Designing a minibinder against a Trichomonas vaginalis His-Me finger protein

Our target is a protein of the His-Me finger endonuclease family from Trichomonas vaginalis.

Here is its sequence: MEGEGHWQTLEHDNDYEIFSEYPYPIRRISNKRVVSEFDNGDGYICVYLNKHKLLKHRIIAEQWIENPNNLKEIDHINHDRTDNRISNLRWCSKSENNRNKSKYGDIVYEFVDEISDEAVEITDYGKHSFEFYYYVENEDAFYYYTGLNYRKLHINFTKTGAAYVCMIDTENKSVILFINKFKRLYGFM

And here is our starting minibinder: MLKVLNIYILNLDKKPNEEGIYEATVEVQLKDGDFISKRRAKVKVKVTEDLIEIDLSDILKEIEL

Backbone model:
């Protein structure tokens, strides 16, 4: 290739550098090894930098696209998740990103800044202790406080139709909590 | 940092082993930095009256590619 590209230090992680021409390969500065890129089945291109799995489009946007409004999400304008040209990326709000997501291959979580003042914290269930989980009775909904906002938990169903949520206890153990049993034990039904 | 967001049970064996442990096939939804993905795995689960406990140790170790 005879392009005008050059390598520049990656702002996201200064152990790496990124090439300024599409497809913007990334390499480790110390040994010049190009980082492998992969698609984890969702259509997004991913890389590992210092053992952290990252979305390449976010790295590219952080590097070359101004974000004066401090928006948190990046959108592929043409809806092609593999097309990471700078001209095809834009910073957007969480709400805009959610409206633009494809229903195939997308995992969608809802975040809100506030939940009802009547929310009840779930601190114990069975032999497990929890922090930062809440149940809102009038919504019949569960939330996790992320430290910045609240993530709404997905309601899952077994093959027989029993509804459940997944919660992580204070010892980092994964627990499936059946909703009707929880509501009976806590006096919500 | 890898964080479990949700677990969807795809299949649960009908009978436990002699120690009361079931096998299940699950889909785990994970957050790793900016990334939300899903992975399928067979896991050991313990079913109690009120809940299901899921051991994700093997899945959490498989984040390297």
């Amino acid at each position: 290739m005879e392009g005008e590209g050059h390598w520049q230090t990656l702002e996201h992680d200064n152990d790496y550098e990124i090439f300024s021409e599409y497809p913007y390969p990334i390499r480790r500065i110390s040994n010049k090894r190009v980082v492998s890129e992969f698609d984890n089945g969702d259509g997004y291109i991913c890389v590992y930098l210092n053992k952290h799995k990252l979305l390449k489009h976010r790295i590219i946007a952080e590097q070359w696209i101004e974000n004066p409004n401090n928006l948190k999400e990046i959108d592929h304008i043409n809806h092609d998740r593999t097309d990471n040209r700078i001209s095809n990326l834009r910073w957007c709000s969480k709400s805009e990103n959610n409206r633009n997501k494809s229903k195939y291959g997308d995992i969608v979580y809802e975040f809100v800044d506030e939940i009802s003042d009547e929310a009840v914290e779930i601190t114990d269930y069975g032999k497990h202790s929890f922090e930062f989980y809440y149940y809102v009775e009038n919504e019949d909904a569960f939330y996790y406080y992320t430290g910045l906002n609240y993530r709404k938990l997905h309601i899952n169903f077994t093959k027989t139709g029993a509804a459940y949520v997944c919660m992580i206890d204070t010892e980092n153990k994964s627990v499936i909590l059946f909703i009707n049993k929880f509501k009976r034990l806590y006096g919500f039904m | 940092m890898l964080k479990v967001l949700n677990i969807y049970i795809l299949n649960l064996d009908k009978k436990p082993n002699e120690e009361g442990i079931y096998e299940a096939t699950v889909e785990v939804q994970l957050k790793d930095g900016d990334f939300i993905s899903k992975r399928r795995a067979k896991v050991k689960v313990k079913v109690t009256e009120d809940l299901i406990e899921i051991d994700l140790s093997d899945i959490l170790k498989e984040i390297e590619l």

Every structure and outcome we discuss is a computed prediction, and none is a measurement.

Our first design changes the binder's Q to F at position 29, E to W at 49, L to M at 51 and E to N at 53. This variant is predicted to bind far more weakly than the starting sequence, our baseline. The original residues meet the target at Y109, at K181 and around H128, largely through polar contacts. The variant cannot be placed reliably, so we cannot say which loss matters.

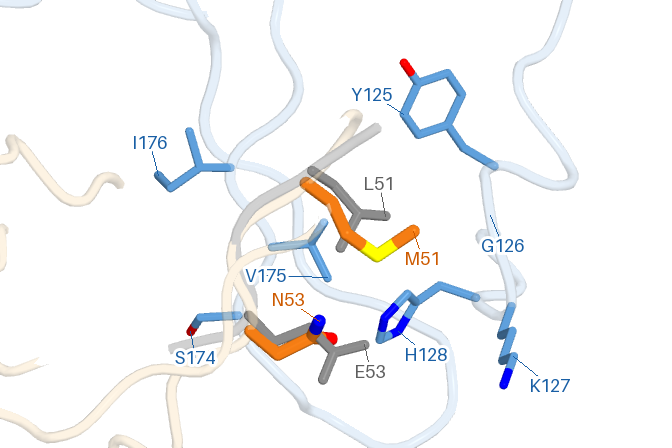
L to M at 51 and E to N at 53, overlaid on the earlier pose, with old side chains gray, new ones orange, and target residues including Y125, H128 and V175 blue. These views use one predicted model apiece and draw its polar contacts as dashes; only those that persist from model to model count as bonds in the text.

Next we try I to L at position 9, L to D at 51, I to L at 63 and E to W at 64. Put simply, these substitutions loosen the predicted grip. In a binder loop, L51 rests against the target's Y125, H128 and V175, whereas aspartate reaches only V175. The other substituted positions show no change in contacts, so a short, charged side chain on this largely nonpolar patch is the likeliest cause.

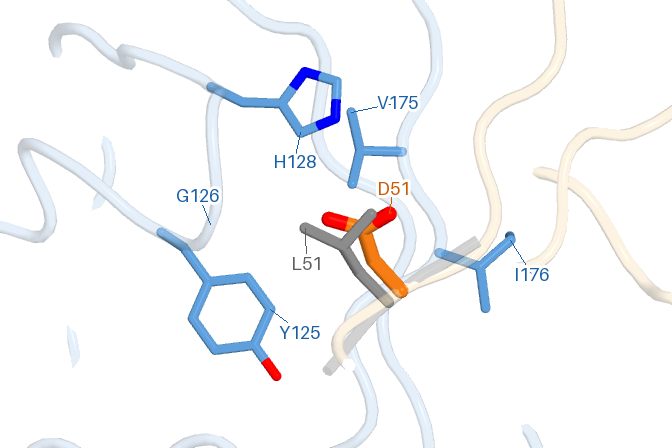
L to D at 51, beside target Y125, H128 and V175.

Now take N to D at position 11 and L to S at 56. With these, the binder is expected to bind more avidly. On its first strand, D11 forms a salt bridge with target K159, which asparagine only grazed. In its helix, serine replaces a scarcely engaged leucine and hydrogen bonds to target N172 and S174. Either could supply the gain, and both enter the baseline.

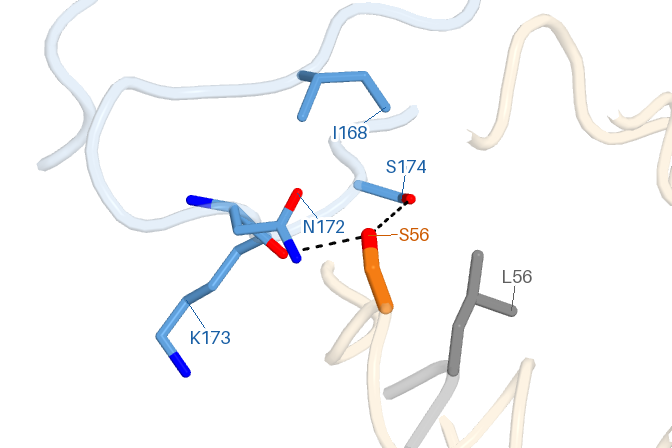
L to S at 56 near target N172 and S174, with the old binder overlaid on the new pose.

We then change Q to D at position 29, D to I at 34, F to Y at 35 and S to N at 56. The variant is predicted to bind more strongly and becomes the baseline. The binder's N56 keeps serine's hydrogen bonds and adds one to the side chain of target N172. On the second strand, D29 retains a hydrogen bond to target Y109 and now leans against it, while I34 and Y35 find no lasting partner. The pose also moves, so the credit stays with the group.

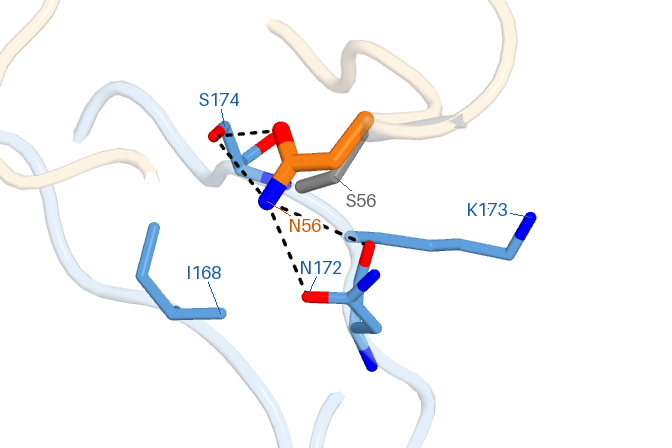
S to N at 56 near target N172 and S174, with the old binder overlaid on the new pose.

What about I to V at position 7 with R to T at 39? In short, the modelled binder sticks much as before, and we keep the baseline. On the first strand, valine still touches target C166 but gives up S174 and I176. On the third, threonine loses arginine's contact with target N100. Those contacts appear dispensable here.

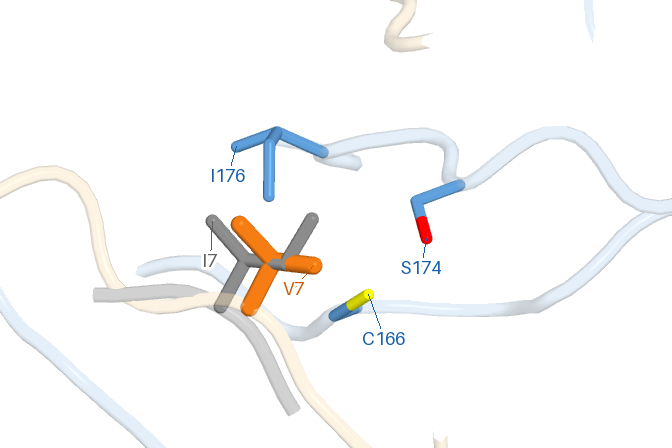
I to V at 7, beside target C166, S174 and I176.

Our next design has R to K at position 39 and N to V at 56. With this pair, we expect less avid binding. Valine lies against target N172, K173 and S174, but asparagine's hydrogen bonds are gone. Lysine loses target N100, as threonine did without apparent cost, which points toward position 56.

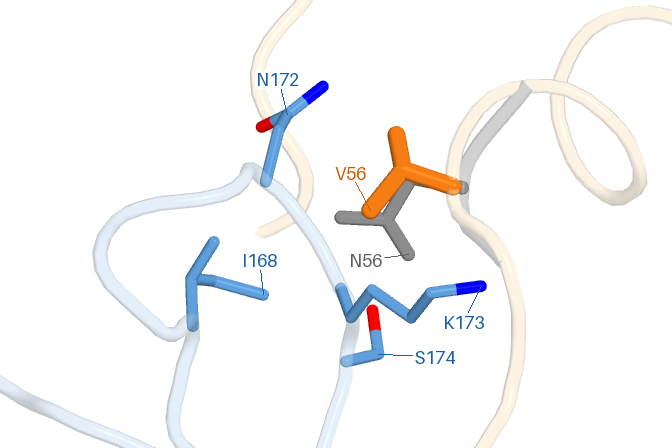
N to V at 56 near target N172, K173 and S174, with the old binder overlaid on the new pose.

Consider V to P at position 4 and E to K at 64. Predicted binding is on par with the baseline, which stands. Proline, early in the first strand, only brushes target I168 where valine sat against it, and binder position 64 is hardly engaged either way. The binder's N56 also loses its backbone pairing with target N172, so that bond alone seems not to be essential.

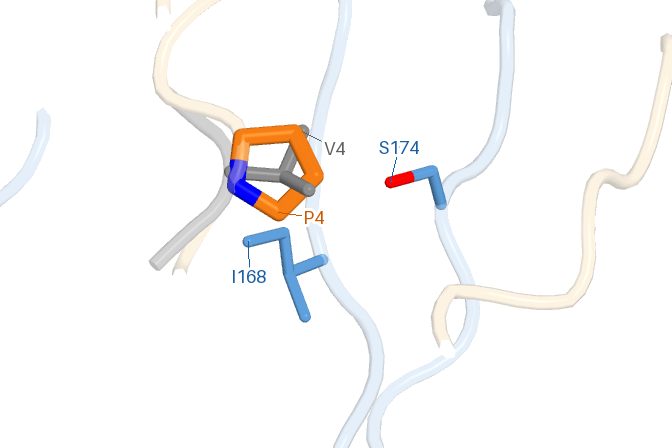
V to P at 4 near target I168 and S174, with the old binder overlaid on the new pose.

Here is a single substitution, D to M at position 29. Simply put, it makes the modelled binder stick less tightly. Methionine trades aspartate's hydrogen bond and packing with target Y109 for contact with I107. The pose shifts, and the binder's first strand loses hydrogen bonds to target N156 and Y164. A polar partner for Y109 may help hold the sheet in place.

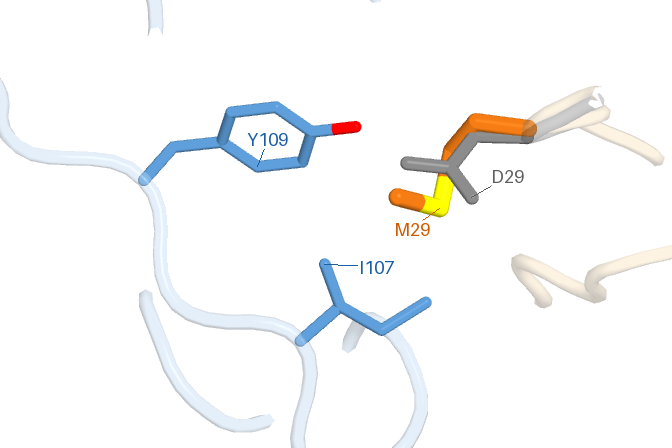
D to M at 29 near target I107 and Y109, with the old binder overlaid on the new pose.

With L to Y at position 51, the binder is expected to bind much as before. Tyrosine covers the target's Y125, H128 and V175, as leucine does, and also reaches G126. The patch seems to accept an aromatic ring without rewarding the extra size, so leucine stays.

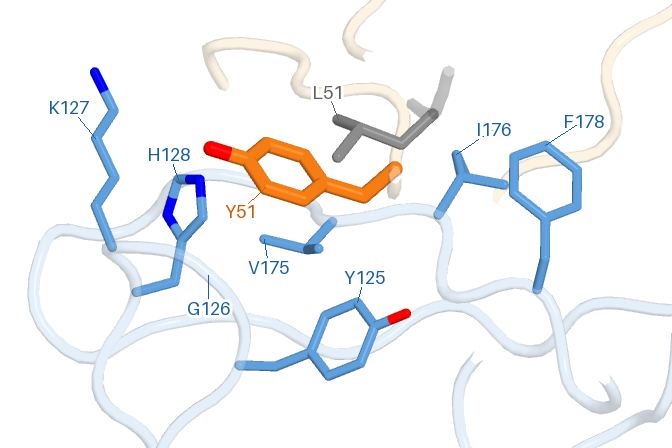
L to Y at 51, beside target Y125, G126, H128 and V175.

At the binder's C terminus, we change L to Q at position 65. This variant is predicted to match the baseline and is not kept. Leucine only skims target N100, and glutamine has no stable contact, so there is probably little at stake.

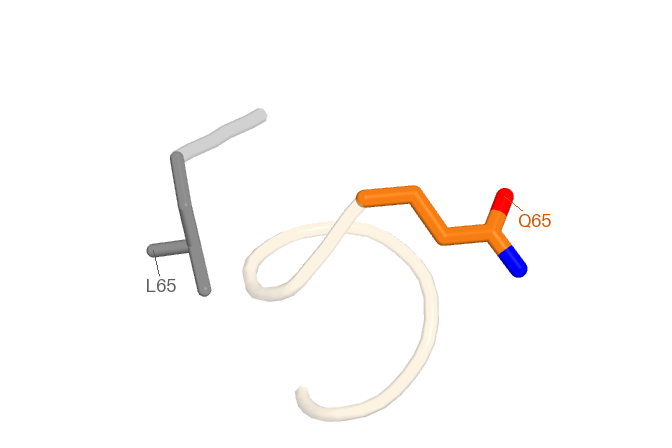
L to Q at 65, with the old binder overlaid on the new pose and no target residue near enough to draw.

Now we combine I to L at position 54 with N to Y at 56. Plainly put, the computed binding is far weaker. On the fourth strand, L54 preserves the backbone pairing with target S174 and even adds packing. Tyrosine still touches target N172 but makes none of asparagine's hydrogen bonds. A bulky ring probably suits this polar turn poorly, although the two substitutions are not separated.

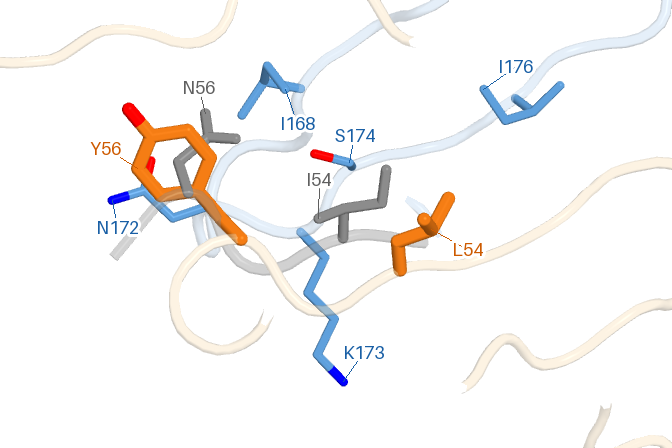
I to L at 54 and N to Y at 56, beside target N172, S174 and I176.

With E to D at position 49, we expect essentially unchanged binding, and the baseline stands. This loop residue exchanges its salt bridge with target K181 for a hydrogen bond from its backbone. The binder's neighbouring D50 also pairs with K181, which may cushion the change.

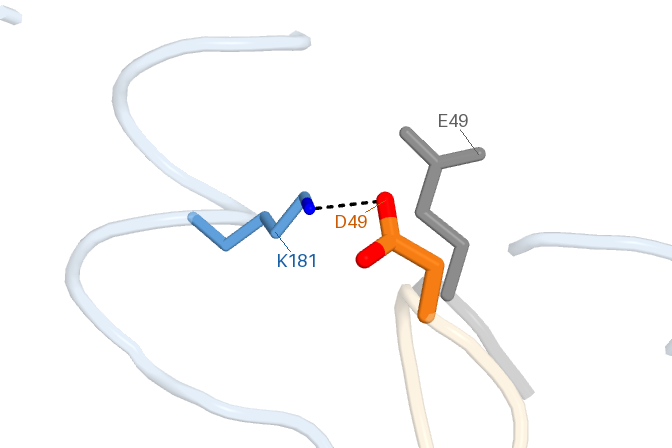
E to D at 49, beside target K181.

Next come E to W at position 53 and D to N at 55, both on the fourth strand. Predicted binding is level with the baseline, so neither is kept. Both salt bridges to target K173 disappear, while tryptophan lies across the target's H128, K173 and V175. Its broad surface may compensate, or the charge pairs may contribute little.

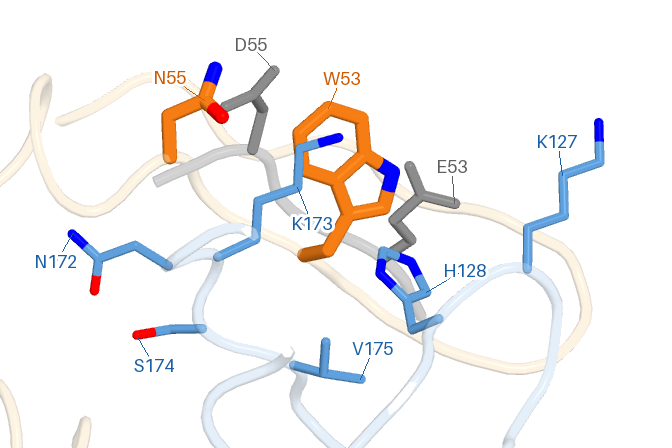
E to W at 53 and D to N at 55, beside target H128, K173 and V175.

On the third strand, we try K to R at position 38. Put simply, the modelled binder sticks more tightly, and this is our new baseline. Both side chains rest on target I107, so the local contacts do not explain it. As the pose shifts, binder I9 meets target Y164 and binder N56 meets target K173, but each contact has appeared before without a net gain.

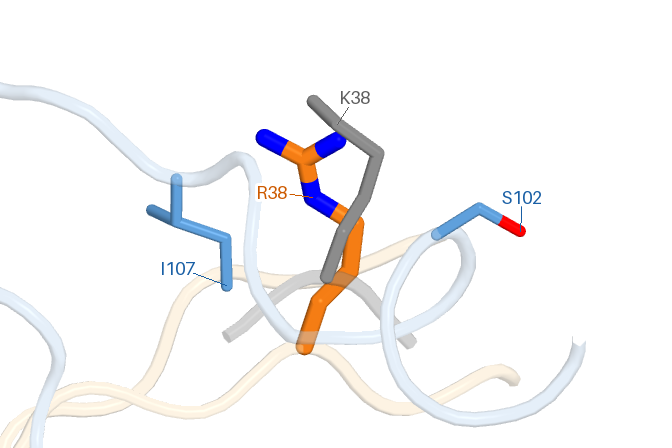
K to R at 38, beside target S102 and I107.

We now change Y to N at position 8, I to N at 34, Y to H at 35 and N to E at 56. With these, the binder is expected to bind less avidly. Glutamate, longer and charged, loses the hydrogen bonds to target N172 and S174, suggesting that polarity alone is insufficient. Binder positions 34 and 35 remain peripheral, but position 8 switches its hydrogen bond from target H154 to Y164 and may share the blame.

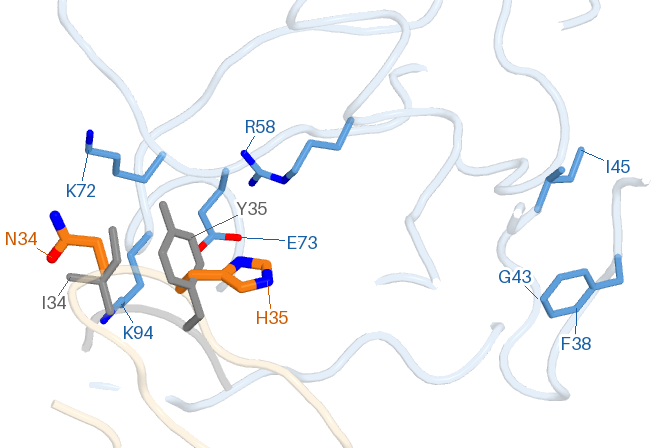
I to N at 34 and Y to H at 35, with target residues including F38, I45 and R58.

Then we try L to Q at position 51. This variant is predicted to bind more weakly than the baseline. Glutamine hydrogen bonds to target H128 and still touches V175, but loses leucine's packing against Y125 and H128. Since the substitution comes alone, it is our clearest evidence that this patch prefers nonpolar coverage.

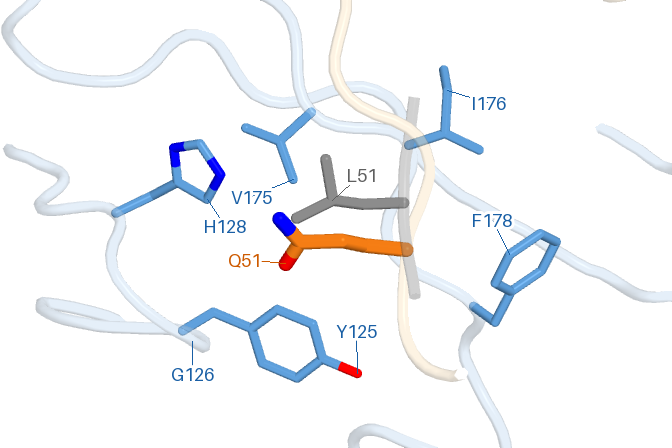
L to Q at 51, beside target Y125, H128 and V175.

Our best design is therefore the one that adds R38 to the inherited D11, D29, I34, Y35 and N56. It is predicted to bind far better than the start, with a confidently modelled interface.

Here is its sequence: MLKVLNIYILDLDKKPNEEGIYEATVEVDLKDGIYISRRRAKVKVKVTEDLIEIDNSDILKEIEL

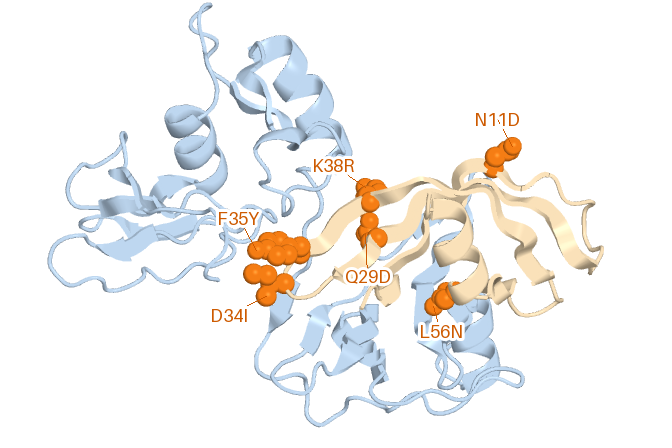
The final complex, with the target pale blue, the binder pale orange, and side chains that differ from the start as orange spheres.

So what does this target want? The predictions favor a binder whose fourth strand pairs backbones, through I52 and I54, with target I176 and S174, while I7 and I9 on its first strand cover target Y164, C166 and I176. They favor leucine or a ring such as tyrosine at binder position 51, a hydrogen bond acceptor at 29 facing target Y109, and arginine over lysine at 38. They also point to a small, neutral hydrogen bonding residue at 56 and an acid at 11 facing target K159, though neither position is ever changed alone.

The binder's C terminus and its charges at 49, 53 and 55 look more forgiving. What the predictions discourage is aspartate or glutamine at 51, methionine at 29, and, as far as combined substitutions can tell us, a nonpolar, bulky or acidic side chain at 56.